Tuning a minibinder against staphylococcal TRAP

The target is the signal transduction protein TRAP from Staphylococcus.

Target sequence: MLLSDGIKVGIHYMRRRHLMEILDVNKNYRIRFEDLVYIDKNNETKAYQPLDVIGNPIKESYVVLNYIKVLEGHSETFEQQCFEKDFYLEERDGFQGYYFLRLENDVDQYLIITLWQDVQYYEDWFASEGFQQAFREIIECDIVNCQLTYKISFYDETFKRAF

Starting binder sequence: NRAVTEDQLKAVIERAIRRYFRQNGLSEEERERVSERGLERRLRELIEAGVELTAADVRALVFEMLDDFLR

Folding the sequences together gives this model.
Amino acid sequence: MLLSDGIKVGIHYMRRRHLMEILDVNKNYRIRFEDLVYIDKNNETKAYQPLDVIGNPIKESYVVLNYIKVLEGHSETFEQQCFEKDFYLEERDGFQGYYFLRLENDVDQYLIITLWQDVQYYEDWFASEGFQQAFREIIECDIVNCQLTYKISFYDETFKRAF
Amino acid sequence: NRAVTEDQLKAVIERAIRRYFRQNGLSEEERERVSERGLERRLRELIEAGVELTAADVRALVFEMLDDFLR
């Protein structure tokens, strides 16, 4: 099968930019989903490069952030594991999005964001094989230090469409 | 938004195949009909031709190729 003109058009549409923000007014915390993903916290902004993205952020979500620091020299192994494992996210009720991110200009720091319609859907996935037998292995591996943070957010989106 | 590396391409293809078969309830016999090396070769040809493929792009292409081959 030739993957030329039709595939290029599909790839172009899949790469259209969305400007979206998630605000945690209770914790002065902003996530901006642009070409990069920006975390604004305590008057500091960190920029993350997306490595893998599934789904799309939606208004009013339960947001789970796993901040990951990888032991020096093991980032390639960590990334490979993340691409190899299947977390069974796409079929879960209430799943909205998954962002696998690397801190810009850094090789050892990552952020995994999962977005859910509400907390119960996240807890159902947490109890499932996708978490217990796959995702847990990633975040509990001996080359990884993971910090888990939860947000309940209001999101106010400004759409921009590239033509 | 980062294009996959050559080492990552194989992993993303294999994961995409597993997801496709799970979503469509396909048998092990049908899985044996799939040439993973053939899929990998076709995607490598795109990369060699200068097409930048993210993990999402690879996943979508693998699904499309499997639809064409198995359906």

Every structure and binding change described here is a computational prediction, not an experimental observation.

Round 1 swaps binder Arg22 to His and Arg42 to Lys. Given these swaps, the model expects greatly diminished binding. Arg22, in helix 1, normally forms salt bridges with target Asp86 and Glu91 and rests against Tyr88. Binder Arg42, in helix 3, touches target Met1 and hydrogen-bonds to its backbone. The variant cannot be placed reliably on the target. Histidine, shorter and mostly uncharged, probably suits the acidic patch poorly, but either swap could be responsible. The starting binder remains the working design.

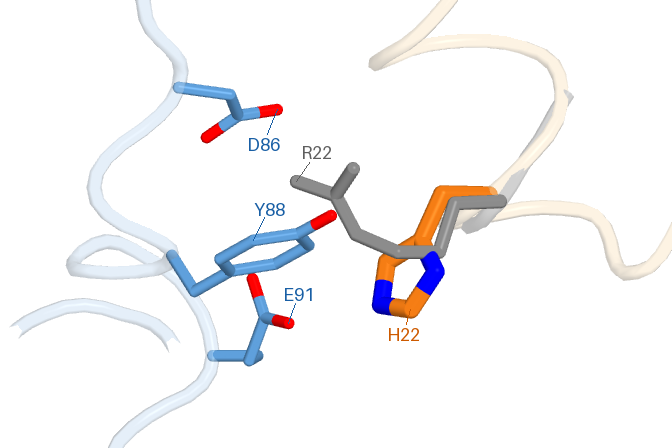
Binder Arg22 to His, overlaid on the earlier pose, with the old side chain gray, the new one orange and target Asp86, Tyr88 and Glu91 blue. Each close-up shows one of several predicted models, with close polar atoms joined by dashes; the description keeps to bonds found in a majority of the models.

Round 2 swaps binder Gln23 to Leu and Leu61 to Glu, and the predicted consequence for complex formation is a loss. Leu23, in helix 1, makes fuller contact with target Glu90 than glutamine does. In helix 4, however, Glu61 gives up leucine's packing against target Ile7, and binder contacts with target Arg15 and Ile54 also disappear. A charge at this hydrophobic spot may unsettle the helix, though the swap is not tested alone. Both are dropped.

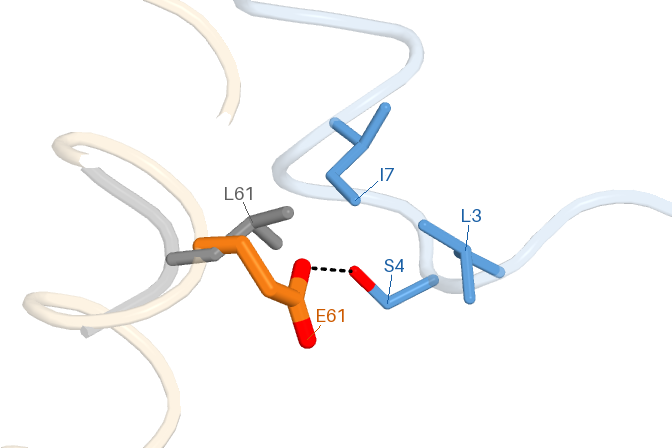
Binder Leu61 to Glu beside target Leu3, Ser4 and Ile7.

If we introduce binder Ala55 to Ser in round 3, we see looser predicted binding. This helix 4 alanine sits against target Asp52 and Phe83. Serine adds a hydrogen bond to Asp52 but leaves Phe83, while binder Arg15 loses its hold on target Cys82 and Phe83. The new bond apparently does not repay those losses, so alanine stays.

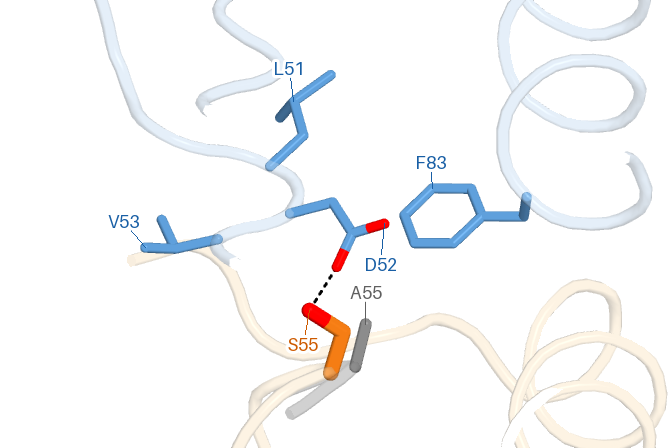
Binder Ala55 to Ser beside target Asp52 and Phe83.

Given binder Ala11 to Trp and Met65 to Phe in round 4, the model expects much weaker binding. Ala11, in helix 1, lies against target Phe83 and Glu84, and binder Met65, in helix 4, against target Met1 and Leu3. No dependable complex emerges. Tryptophan may overfill alanine's space, but the swaps cannot be judged separately, and neither is kept.

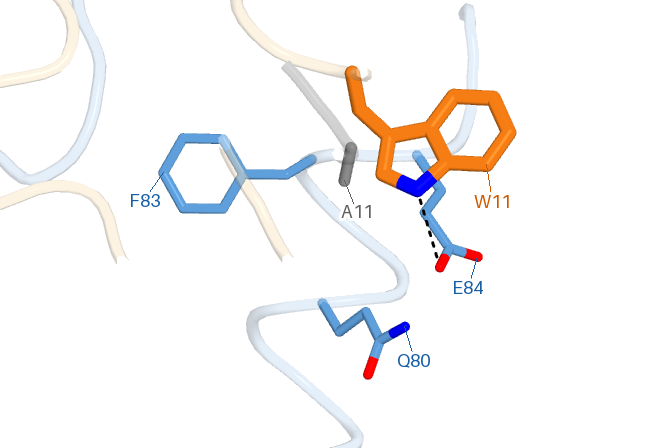
Binder Ala11 to Trp near target Gln80, Phe83 and Glu84.

Round 5 swaps binder Ala56 to Leu, and its predicted consequence is a large loss of binding. The helix 4 alanine only grazes target Asp52 and Val53, and the variant's placement is uncertain. Light contact need not mean spare room, and leucine may be hard to fit without shifting its neighbours. Alanine stays.

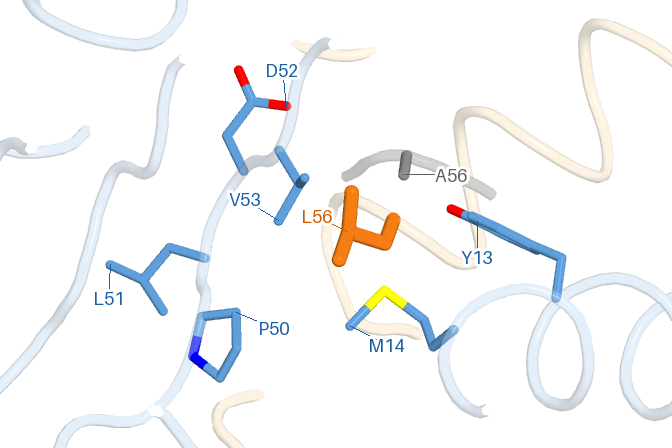
Binder Ala56 to Leu near target Pro50, Asp52 and Val53.

If we introduce binder Ala11 to Val and Glu64 to Trp in round 6, predicted binding loosens. Val11 keeps contact with target Glu84 but trades Phe83 for Gln80. In helix 4, Trp64 reaches target Gly10 where glutamate has no lasting partner, while binder Arg59 loses its packing against target Ile54. Leaving Phe83 is one plausible cost, although the pairing obscures the cause. Both swaps are dropped.

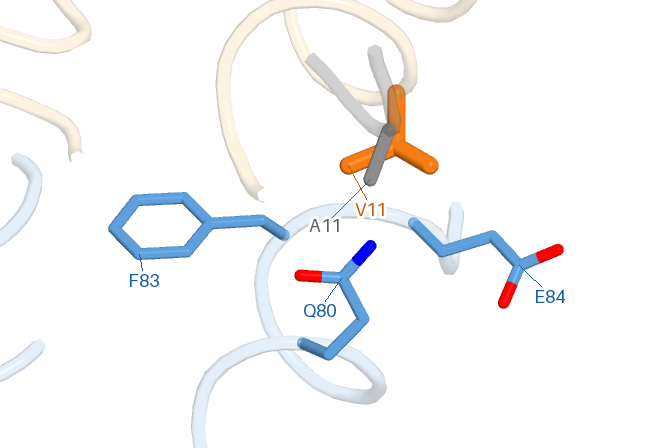
Binder Ala11 to Val near target Gln80, Phe83 and Glu84.

Given binder Arg2 to Tyr in round 7, the model expects essentially unaltered binding. Either residue at this loop position lies against target Gln49 and Leu51. Tyrosine loses the salt bridge to target Glu79 and the backbone hydrogen bond to Pro50, but also removes a positive charge close to target Arg102. These effects may cancel. The working design keeps arginine.

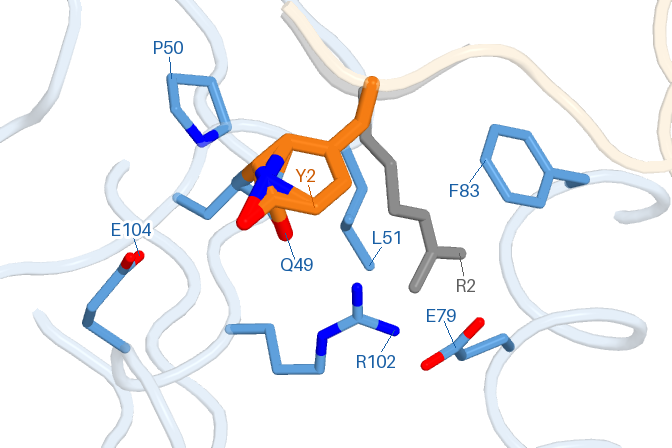
Binder Arg2 to Tyr among target Gln49, Leu51, Glu79 and Arg102.

Round 8 swaps binder Arg22 to Trp, with a large predicted loss in complex formation. The variant has no trustworthy placement, but tryptophan cannot reproduce arginine's salt bridges to target Asp86 and Glu91. This single swap suggests that charge matters more here than offering target Tyr88 an aromatic partner, which also fits round 1. Arginine stays.

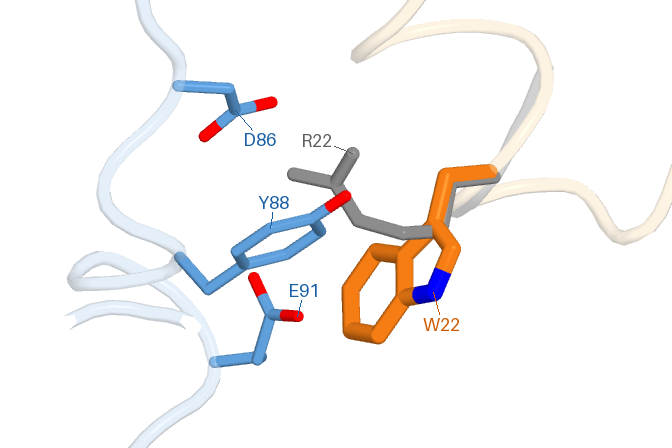
Binder Arg22 to Trp, overlaid on the earlier pose, with target Asp86, Tyr88 and Glu91.

If we introduce binder Arg19 to Glu in round 9, we see far looser predicted binding. This helix 1 arginine forms salt bridges with target Asp86 and Glu90. The new contacts are uncertain, but reversing the charge probably turns attraction into repulsion. The swap is discarded.

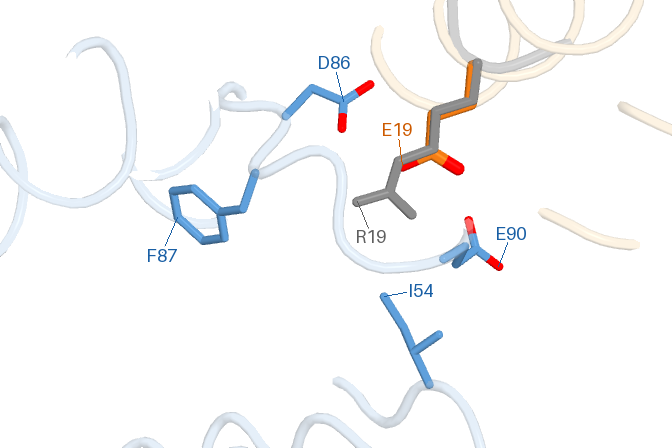
Binder Arg19 to Glu, overlaid on the earlier pose, with target Asp86 and Glu90.

Given binder Asp7 to Gly in round 10, the model expects diminished binding. The backbone hydrogen bond from Asp7 to target Gln80 fades to a glancing contact, although binder Gln23 gains a hydrogen bond to target Glu90. Glycine's flexibility may loosen helix 1, which would explain how a side-chain swap costs a backbone bond. Aspartate stays.

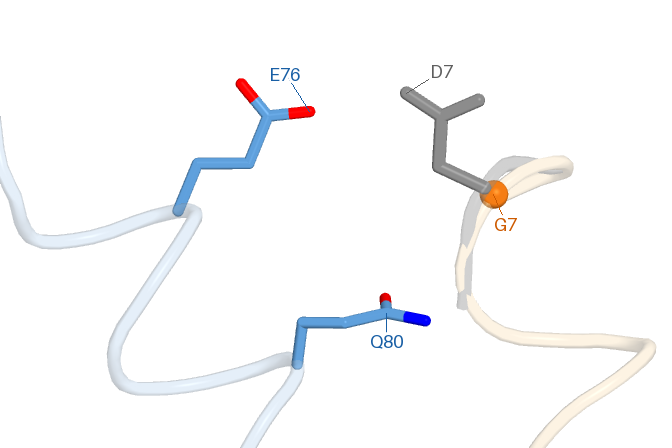
Binder Asp7 to Gly near target Glu76 and Gln80.

Round 11 swaps binder Arg2 to Tyr and Leu61 to Ile, and the predicted consequence is a large loss of binding. No reliable complex is available to inspect. Since Tyr2 alone changes little, suspicion falls on Ile61 or the combination. Isoleucine branches nearer the backbone and may not reproduce leucine's fit against target Ile7. Neither swap is kept.

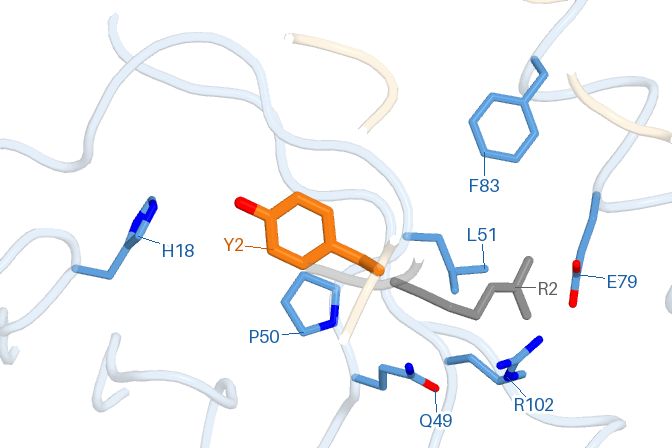
Binder Arg2 to Tyr near target Gln49, Pro50, Leu51 and Glu79.

If we introduce binder Asn1 to Met and Thr5 to Ser in round 12, we see tighter predicted binding. Both sit in the opening loop. Asn1 merely brushes target Asp35 and Pro50, whereas methionine lies along the target strand at Pro50, Leu51, Asp52 and Val53. Its flexible, nonpolar chain seems suited to this largely hydrophobic stretch. Binder position 5 has no stable contact either way, but an indirect contribution cannot be excluded. Both swaps enter the working design.

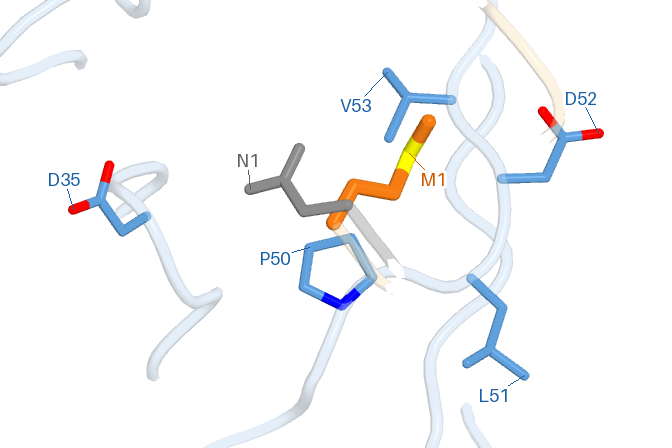
Binder Asn1 to Met with target Asp35 and Pro50 through Val53.

Given binder Ala11 to Ser and Arg18 to Met in round 13, the model expects much weaker binding than for the updated working design. The variant's position is unresolved. Serine brings polarity to alanine's contact with target Phe83, and methionine's side chain cannot replace arginine's hydrogen bond to the target Glu84 backbone. Either helix 1 swap could hurt, and both are dropped.

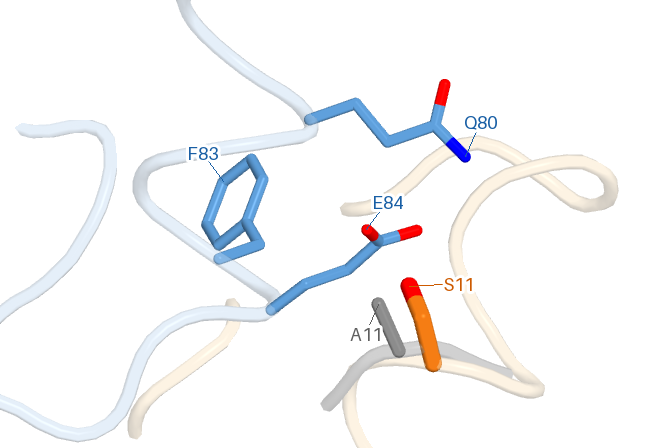
Binder Ala11 to Ser near target Gln80, Phe83 and Glu84.

Round 14 swaps binder Arg15 to Lys in helix 1, and the predicted consequence for complex formation is a gain. Lysine keeps the hydrogen bonds to the target backbone at Phe83 and Lys85 and still rests against Asp86. It gives up the salt bridge to target Asp52, the bond to Cys82 and the packing against Phe83. Binder Arg18 also loses its bond to target Glu84, and binder Ala55 leaves target Phe83. These contacts do not explain the improvement. Lys15 joins the working design.

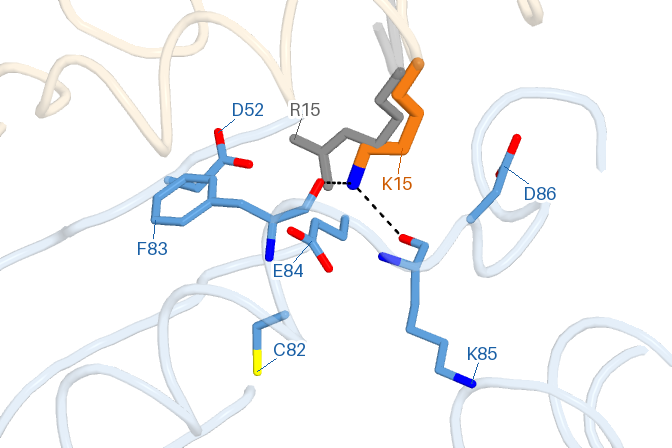
Binder Arg15 to Lys with target Asp52, Phe83, Lys85 and Asp86.

If we introduce binder Asp7 to Lys and Ala56 to Leu in round 15, predicted binding becomes far looser. Lys7 touches target Glu76 instead of bonding to Gln80, and binder Leu56 presses against target Pro50, Asp52 and Val53. Binder Arg2 and Ser5 gain contacts, but Met1 loses most of its hold on the target strand. Leucine, already unfavorable alone in round 5, may be displacing it. Neither swap is kept.

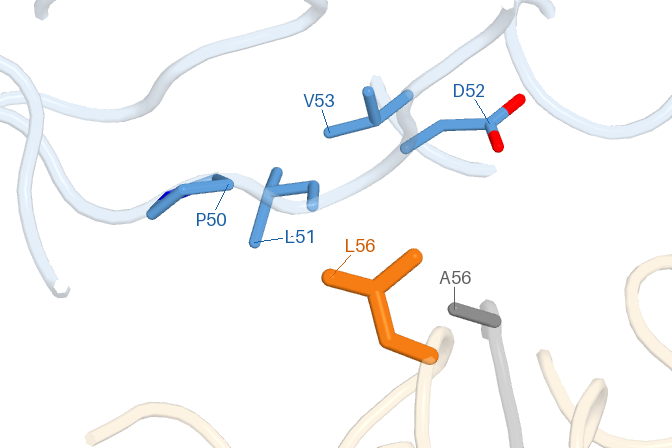
Binder Ala56 to Leu beside target Pro50 through Val53.

Given binder Leu53 to Met and Ala55 to Val in round 16, the model expects greatly diminished binding. Loop residue Leu53 skims target Ile11 and Arg15, while methionine finds no consistent partner. Val55 keeps target Asp52 and adds Phe83. Binder Lys15 gains packing against target Phe83 and binder Arg18 regains its bond to target Glu84, but binder Asp7 loses its bond to target Gln80. The contacts do not readily account for so large a drop, and both swaps are discarded.

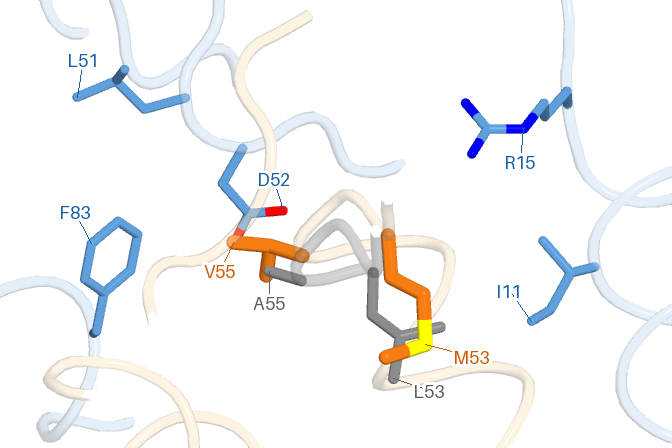
Binder Ala55 to Val and Leu53 to Met with target Ile11, Arg15, Asp52 and Phe83.

The best design overall carries Asn1 to Met, Thr5 to Ser and Arg15 to Lys. It is predicted to bind far better than the start, with a confidently modelled interface.

Final binder sequence: MRAVSEDQLKAVIEKAIRRYFRQNGLSEEERERVSERGLERRLRELIEAGVELTAADVRALVFEMLDDFLR

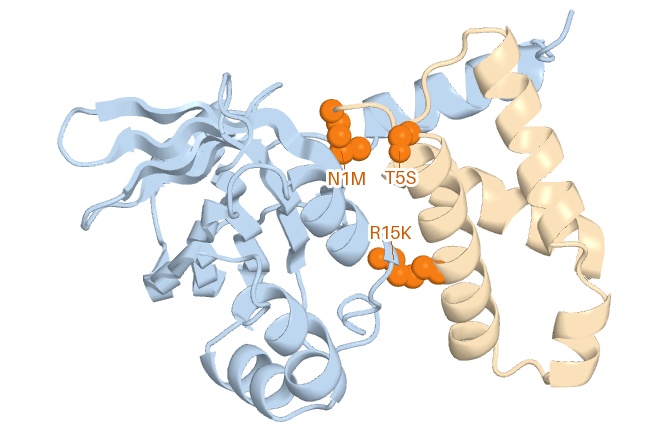
The final complex, with the target pale blue, the binder pale orange and side chains that differ from the start as orange spheres.

The predictions favor a binder that meets the target's acidic Asp86, Glu90 and Glu91 with positive side chains: arginine at binder positions 19 and 22, and lysine at 15. They favor binder Met1, tested together with Ser5, along the target strand from Pro50 to Val53. Binder Gln8, Ala11 and Val12 cover target Phe83, while binder Asp57 and Arg59 pair with target Arg15 and Asp52, although of these only Ala11 is varied.

They also favor keeping small alanines at binder positions 55 and 56 and, on the weaker evidence of paired swaps, Ala11 and Leu61. They disfavor removing or reversing the charges that face the acidic patch, putting glycine at binder position 7, and adding bulk or a hydroxyl where those alanines sit close to the target.